Replacements in an antibody Fv modelled against a Hyphomonas PilZ domain protein

Target, a PilZ domain-containing protein from Hyphomonas (possibly one domain of it): MTTMNRRGRRTQLAETGLIRIGLFRKLQCEIRDVSPGGARIVIPEGAELPEEFRMRLPHFKTPRHCIRRWQCGSETGVEFKQD

Starting Fv, with heavy and light chains each numbered sequentially: VH: EVQLQESGPSLVKPSQTLSLTCSVTGDSVTSNVWSWIRKFPGNKLEYMGYISSIGKTGYHPSLKSRISITRDTSKNQYYLQLNSVTTEDTATYYCARVPPPYWGQGTSVTVSS VL: DIVLTQSPATLSVTPGDSVSLSCRASQSIGSSLHWYQQKSHESPRLLIKYGSTLESGIPSRFSGSGSGTDFTLSINSVETEDFGMYFCQQVNKTPFTFGGGTKLEIK

The predicted pose of the binder on its target:
């Protein structure tokens, strides 16, 4: 049971991000939380992220510029840079 | 407003298990990374370990054989268990959320015969 | 494990002095460093997050700088309430280790 009482879908499993590293590398991630200022994501185990990268989110038309702020195993906190 | 409150015994005998509870309000123990940290006499801080939003744990290597961090999502609590304590484990124990960091008030634990 | 080395261990100053506290990491941690103040019998109080971002509610006399391995906490015109312990913590990689602390005391 991963959803509300009426079995509506509230799971973050339907929310995936696409991280771009350089020109050719891409990583899928699970978006656990998102706000105007940042996101908390789960990356593939063993993956390494640079300090800055771009990430496409489901509800945004353009990739967001992300700063990796903390990493706890596969769970990573990022901040969105707008300037 | 996020609040964290430690609870548990203030005195534990050597070789016993130290068990502490962190009660969380204003946030869910499944929504962030939740940590245990202790402060020794002499003002040295040690990061003991965490339980992540997805239930994964990670522990300081020096404690790995004796430490366990678990949670109860129905009570919105997470727990520290430290086995086989010695007087070297005498400290103030804090629970804390990682980002943004919020700290509990701390609970003093003395390990003495 | 990432080792954080704080210096000096003790800093004796008069209110009104401006001071800098150092934290060095044994490997690059980017900007994933927090600064805390801890007074006797209190929980740590977050001052600076991610190397240079002032936490809401913290007086502007506190500032942080640095990235990579070398970080500095600056206090412009120390006030009497600023005396106590100061710790750095890295959040780049677990375990999220702390520095040994700097005691800021009245001269």
């Amino acid at each position: 049971m991963t959803t509300m009482n009426r079995r509506g879908r509230r799971t973050q499993l339907a929310e995936t991000g696409l991280i771009r590293i350089g020109l050719f590398r891409k990583l899928q991630c699970e978006i656990r939380d998102v706000s105007p200022g940042g996101a908390r994501i789960v990356i593939p185990e063993g993956a390494e992220l640079p300090e800055e990268f771009r990430m496409r989110l489901p509800h945004f038309k353009t990739p967001r510029h992300c700063i990796r702020r903390w990493q706890c195993g596969s769970e990573t906190g990022v901040e969105f840079k707008q300037d | 407003e996020v609040q964290l409150q430690e609870s548990g015994p203030s005195l534990v005998k050597p070789s016993q298990t130290l068990s502490l509870t962190c009660s969380v309000t204003g946030d869910s123990v499944t929504s962030n990374v939740w940590s245990w940290i202790r402060k020794f006499p002499g003002n040295k801080l040690e990061y003991m370990g965490y339980i992540s939003s997805i239930g994964k744990t990670g522990y300081h290597p020096s404690l790995k054989s004796r430490i366990s961090i678990t949670r109860d999502t129905s009570k919105n609590q997470y727990y520290l268990q430290l086995n086989s304590v010695t007087t070297e484990d005498t400290a103030t124990y804090y629970c804390a959320r990682v980002p943004p960091p919020y700290w509990g008030q701390g609970t003093s634990v003395t390990v003495s015969s | 494990d990432i080792v954080l080395t704080q210096s000096p261990a003790t800093l004796s100053v008069t209110p009104g002095d401006s001071v800098s506290l150092s934290c060095r990491a044994s490997q690059s941690i980017g900007s994933s460093l927090h600064w805390y103040q801890q007074k006797s019998h209190e929980s740590p109080r977050l001052l600076i997050k991610y190397g240079s971002t002032l936490e809401s509610g913290i007086p502007s006399r506190f500032s942080g700088s640095g990235s990579g391995t070398d970080f500095t906490l600056s206090i412009n015109s120390v006030e009497t309430e600023d005396f106590g312990m100061y710790f750095c913590q890295q959040v780049n990689k677990t375990p999220f280790t702390f520095g040994g602390g700097t005691k800021l005391e009245i001269k």

All structures and binding effects here are computed, and would take experiments to confirm.

1. Heavy S52N + light Y50I is predicted to reduce affinity. In CDR-H2, N52 gains a hydrogen bond to the target C72 backbone and lies closer against target E75. In CDR-L2, Y50 rests against target R69 and W70, whereas I50 reaches only R69. Light V91 and F96 also lose hold of target Q71. Removing the aromatic ring may be the cost, but the replacements are not tested separately.

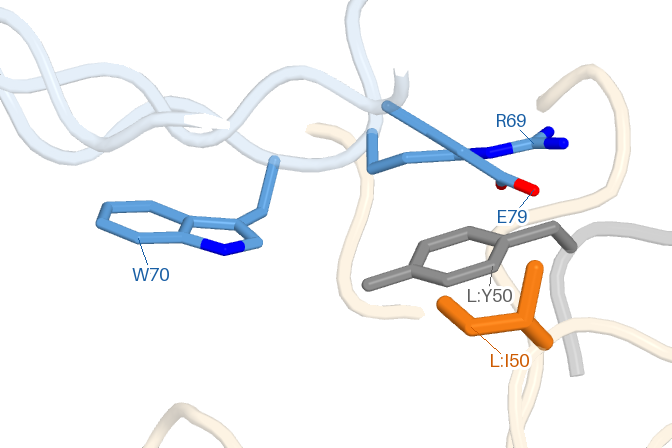
Light Y50I near target R69, W70 and E79, with the old side chain gray, the new one orange and target residues blue. In every panel, a dashed line is a polar contact in that particular model; the text goes by what most predictions agree on, which may be fewer bonds.

2. I'd call light T94S neutral for predicted binding. This CDR-L3 position touches target C72 with either side chain, so threonine's methyl seems dispensable. New backbone hydrogen bonds from light S94 and N92 to target Q71 bring no clear advantage, and the incumbent stays.

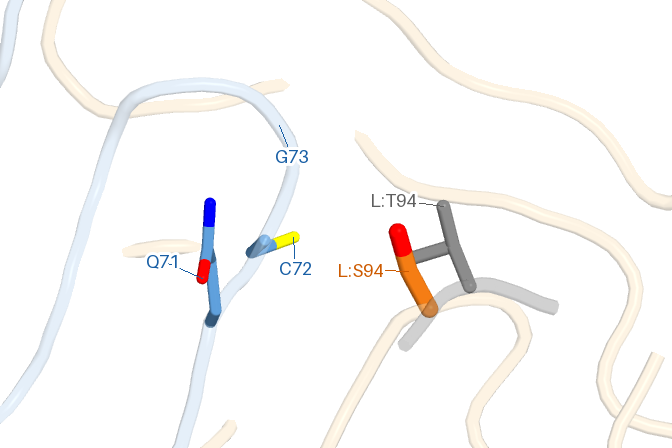
Light T94S beside target Q71, C72 and G73.

3. Light G30S roughly matches the incumbent in the model. Glycine in CDR-L1 only grazes target E51, and serine makes fuller contact. A small addition against this loop residue apparently matters little, and G30 is kept.

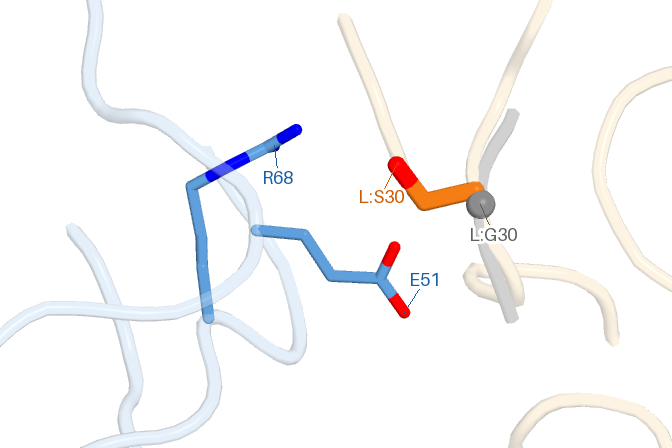
Light G30S with target E51 and R68.

4. For heavy P99I, the computed verdict is neutral. Proline and isoleucine both give CDR-H3 a nonpolar surface against target W70, which may explain the tie. The light G30 backbone picks up a hydrogen bond to target E51, but the mutant is not carried forward.

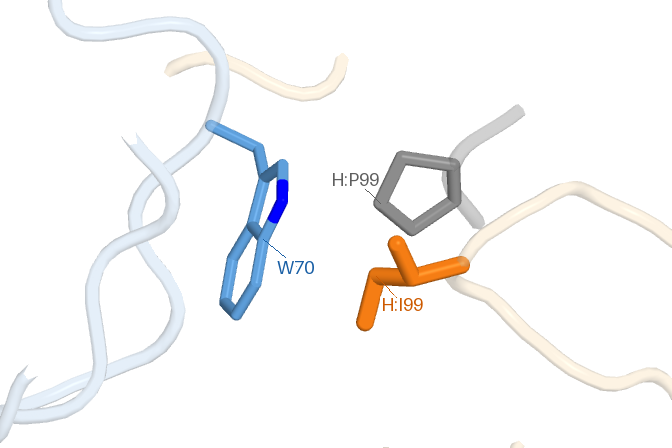
Heavy P99I next to target W70.

5. Predicted affinity for light N92G + T94K is severely compromised. In the incumbent, these CDR-L3 residues hydrogen-bond to target R68 and touch target C72, respectively. The mutant cannot be placed reliably, so its contacts are unknown. Glycine removes the bonding side chain and may loosen the loop, while lysine brings a long cation toward an arginine-rich strand. Either could be responsible.

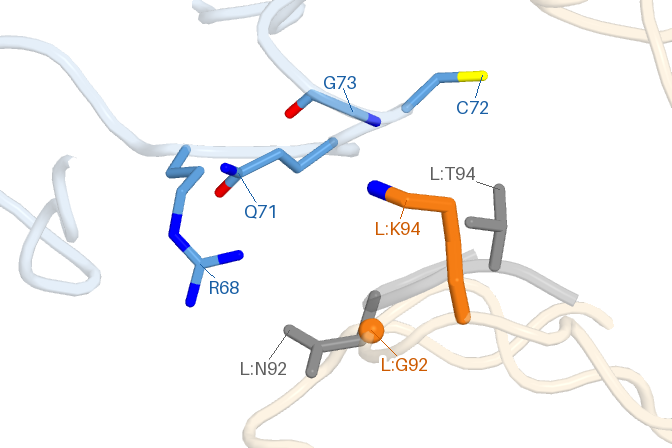
Light N92G + T94K laid onto the earlier design's pose, with target R68, Q71, C72 and G73.

6. With light S31D + Y50E, the modelled hold on the target is much looser. Two acids might seem to suit target R69, but they displace the CDR-L1 serine that hydrogen-bonds to it and the ring that covers both R69 and W70. No dependable binding arrangement emerges. Charge complementarity evidently does not make up for what this pair removes.

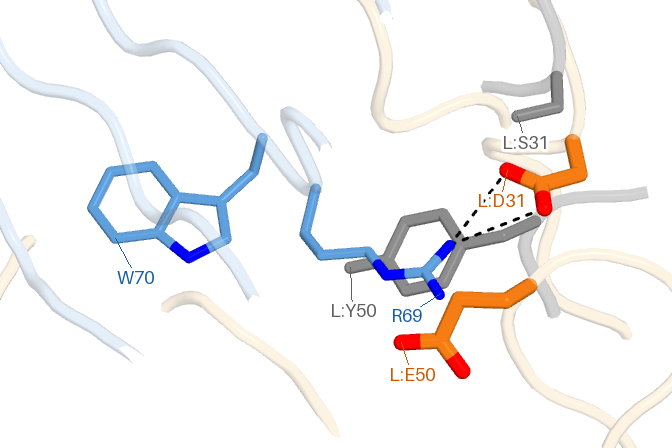
Light S31D + Y50E near target R69 and W70.

7. Heavy S31Y is predicted to enhance affinity. The backbone at this CDR-H1 position keeps its hydrogen bond to target R40, while the longer side chain reaches target D33, lying against it and forming a hydrogen bond. Extending the interface without giving up a contact probably explains the gain. This mutant becomes the incumbent.

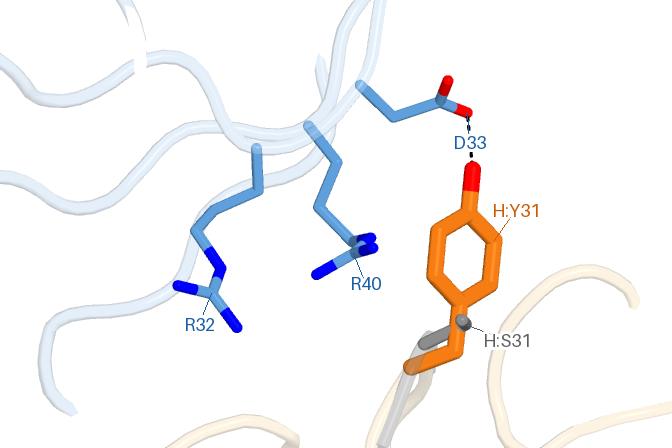
Heavy S31Y with target R32, D33 and R40.

8. I'd call light F96Y a draw for predicted binding. The CDR-L3 ring still sits against target Q71 and C72, and its new hydroxyl bonds to the Q71 backbone. That bond may only repay the cost of taking the hydroxyl out of water. F96 stays.

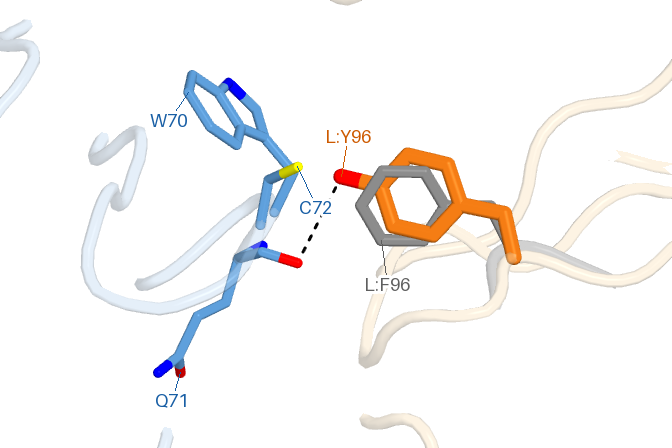
Light F96Y beside target W70, Q71 and C72.

9. Heavy Y31F + I54F underperforms the incumbent in the model. F31 loses the contact with target D33 and the backbone bond to target R40, which it now just brushes. In CDR-H2, F54 presses against target R32, V42 and E75, which isoleucine only skims. However, heavy S53 loses its backbone bond to E75, and light Y50 leaves target W70. The added bulk seems a poor trade for these losses, though neither replacement can be singled out.

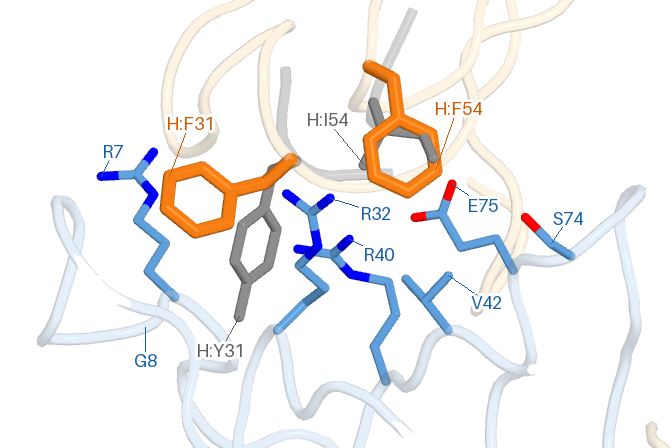
Heavy Y31F + I54F with target residues including R32, R40, V42 and E75.

10. For light S32F, the computed verdict is a loss. The CDR-L1 serine hydrogen-bonds to the target R69 backbone, while phenylalanine instead spreads across target E51, R68 and R69. Light Y50 takes up a bond to that backbone, but it and light V91 both leave target W70, and light S31 loses its bond to R69. The ring appears to win contacts at its neighbors' expense.

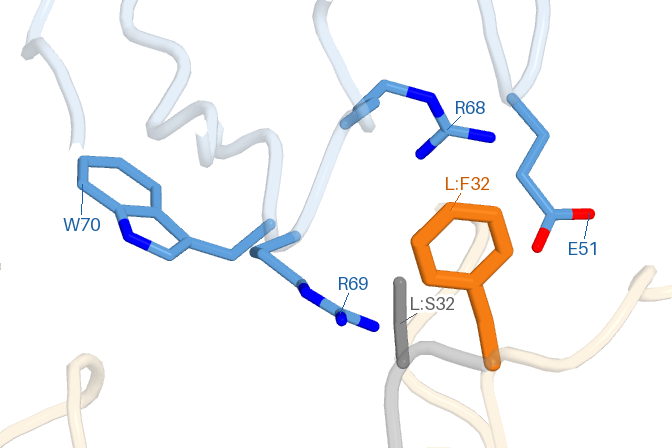
Light S32F among target E51, R68, R69 and W70.

11. Predicted affinity for heavy I54Q + light Y50E is compromised. Q54 settles against target V42, firming up one of isoleucine's faint contacts. E50 still touches target R69, but shows no salt bridge and gives up target W70. This echoes the other mutants lacking Y50, although the glutamine could also contribute.

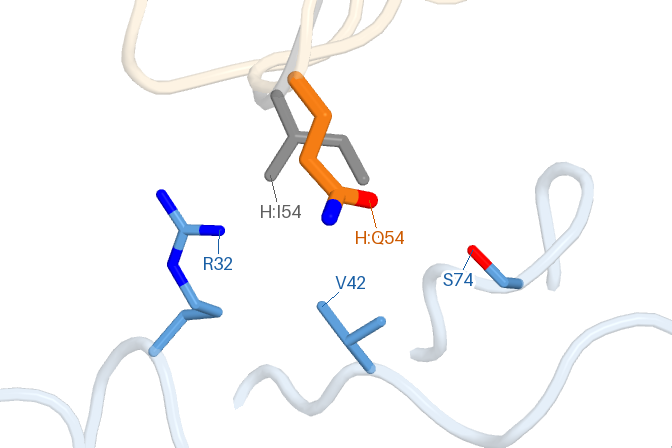
Heavy I54Q near target R32, V42 and S74.

12. Light Y50W loosens the modelled hold on the target. Tryptophan preserves the contacts with target R69 and W70, yet light S31 loses its bond to R69, and the backbone bond to target Q71 passes from light V91 to N92. Aromatic character alone is thus not enough. Tyrosine's particular size and shape probably let the surrounding bonds form.

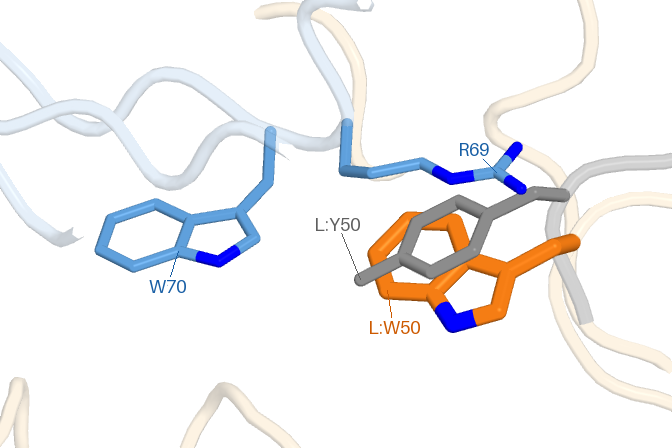
Light Y50W against target R69 and W70.

13. Light S32D is predicted to reduce affinity. Aspartate trades serine's bond to the target R69 backbone for a salt bridge with target R68, but also lands near the like charge of target E51, and the binding pose moves. As with F32, light Y50 bonds to the R69 backbone, light S31 loses R69, and light Y50 and V91 lose target W70. The shared pattern suggests that this site needs serine's small, neutral hydroxyl.

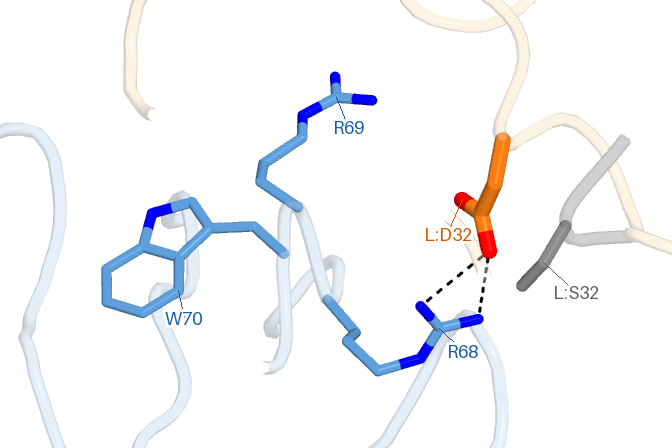
Light S32D with target R68, R69 and W70.

14. I'd call heavy V33P a predicted winner. Proline in CDR-H1 retains valine's contacts with target W70 and C72 and adds target E75. Heavy V98 now meets W70 too, and light N92 gains a backbone bond to target R68. The compact ring may steady the loop and allow a closer fit. This mutant, still carrying heavy Y31, becomes the incumbent.

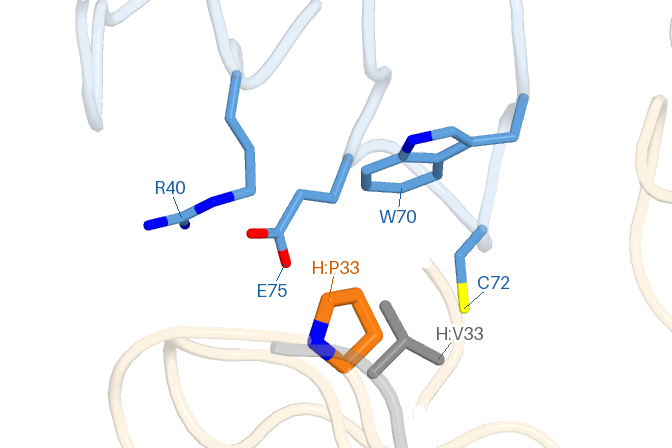
Heavy V33P with target R40, W70, C72 and E75.

15. Heavy Y31S + light F96W outperforms the incumbent in the model. Restoring serine gives up target D33 but keeps the backbone bond to target R40. W96 retains target Q71 and C72, adds target W70 and hydrogen-bonds to the Q71 backbone. Heavy Y50 now touches target G73 and light T94 bonds to its backbone, while heavy P99 leaves W70. Since Y96 bonded to Q71 without benefit, the indole's wider reach is a plausible cause, but it is not isolated from the reversion. Both replacements are kept.

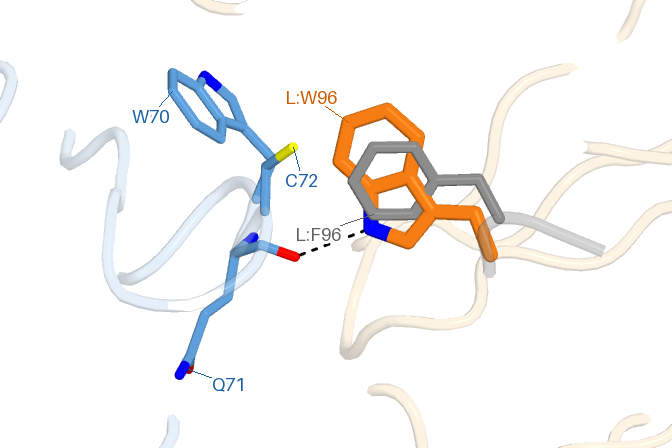
Light F96W against target W70, Q71 and C72.

The best design is mutant 15, which differs from the start by heavy V33P + light F96W. It is predicted to bind far better than the starting Fv, with moderate confidence in the modelled interface.

Final sequence: VH: EVQLQESGPSLVKPSQTLSLTCSVTGDSVTSNPWSWIRKFPGNKLEYMGYISSIGKTGYHPSLKSRISITRDTSKNQYYLQLNSVTTEDTATYYCARVPPPYWGQGTSVTVSS VL: DIVLTQSPATLSVTPGDSVSLSCRASQSIGSSLHWYQQKSHESPRLLIKYGSTLESGIPSRFSGSGSGTDFTLSINSVETEDFGMYFCQQVNKTPWTFGGGTKLEIK

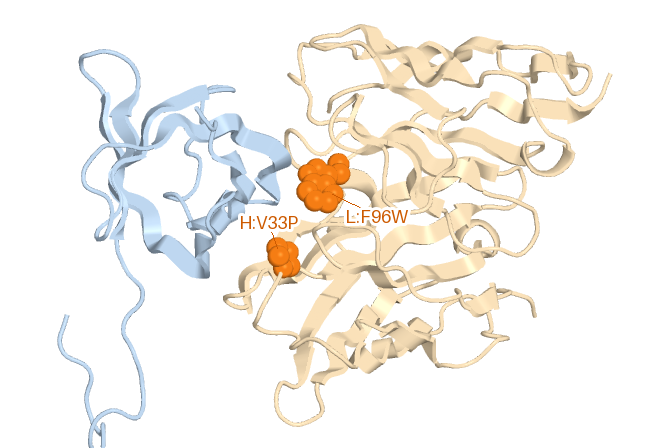
The whole final complex, with the target pale blue, the binder pale orange and side chains that differ from the start as orange spheres.

The predictions favor a binder built around the target strand from R68 to C72. Target W70 and C72 take nonpolar and aromatic partners: compact proline at heavy 33, valine at heavy 98 and light 91, tyrosine at position 50 of both chains and, in the best design, tryptophan at light 96. Neutral polar groups supply the hydrogen bonds, with light S31 and S32 holding target R69, light N92 holding R68, and heavy S53 holding R40 and E75. At the margin, heavy K56 forms a salt bridge with target E45. Tyrosine at heavy 31 can reach target D33, though the best design does without it.

The predictions disfavor bulk or negative charge at light 32, every replacement tried at light 50, and combining glycine at light 92 with lysine at light 94. Acids placed near target R68 and R69 appear only in mutants predicted to bind less well. New contacts look most useful when they leave the existing hold on target R69 and W70 largely intact.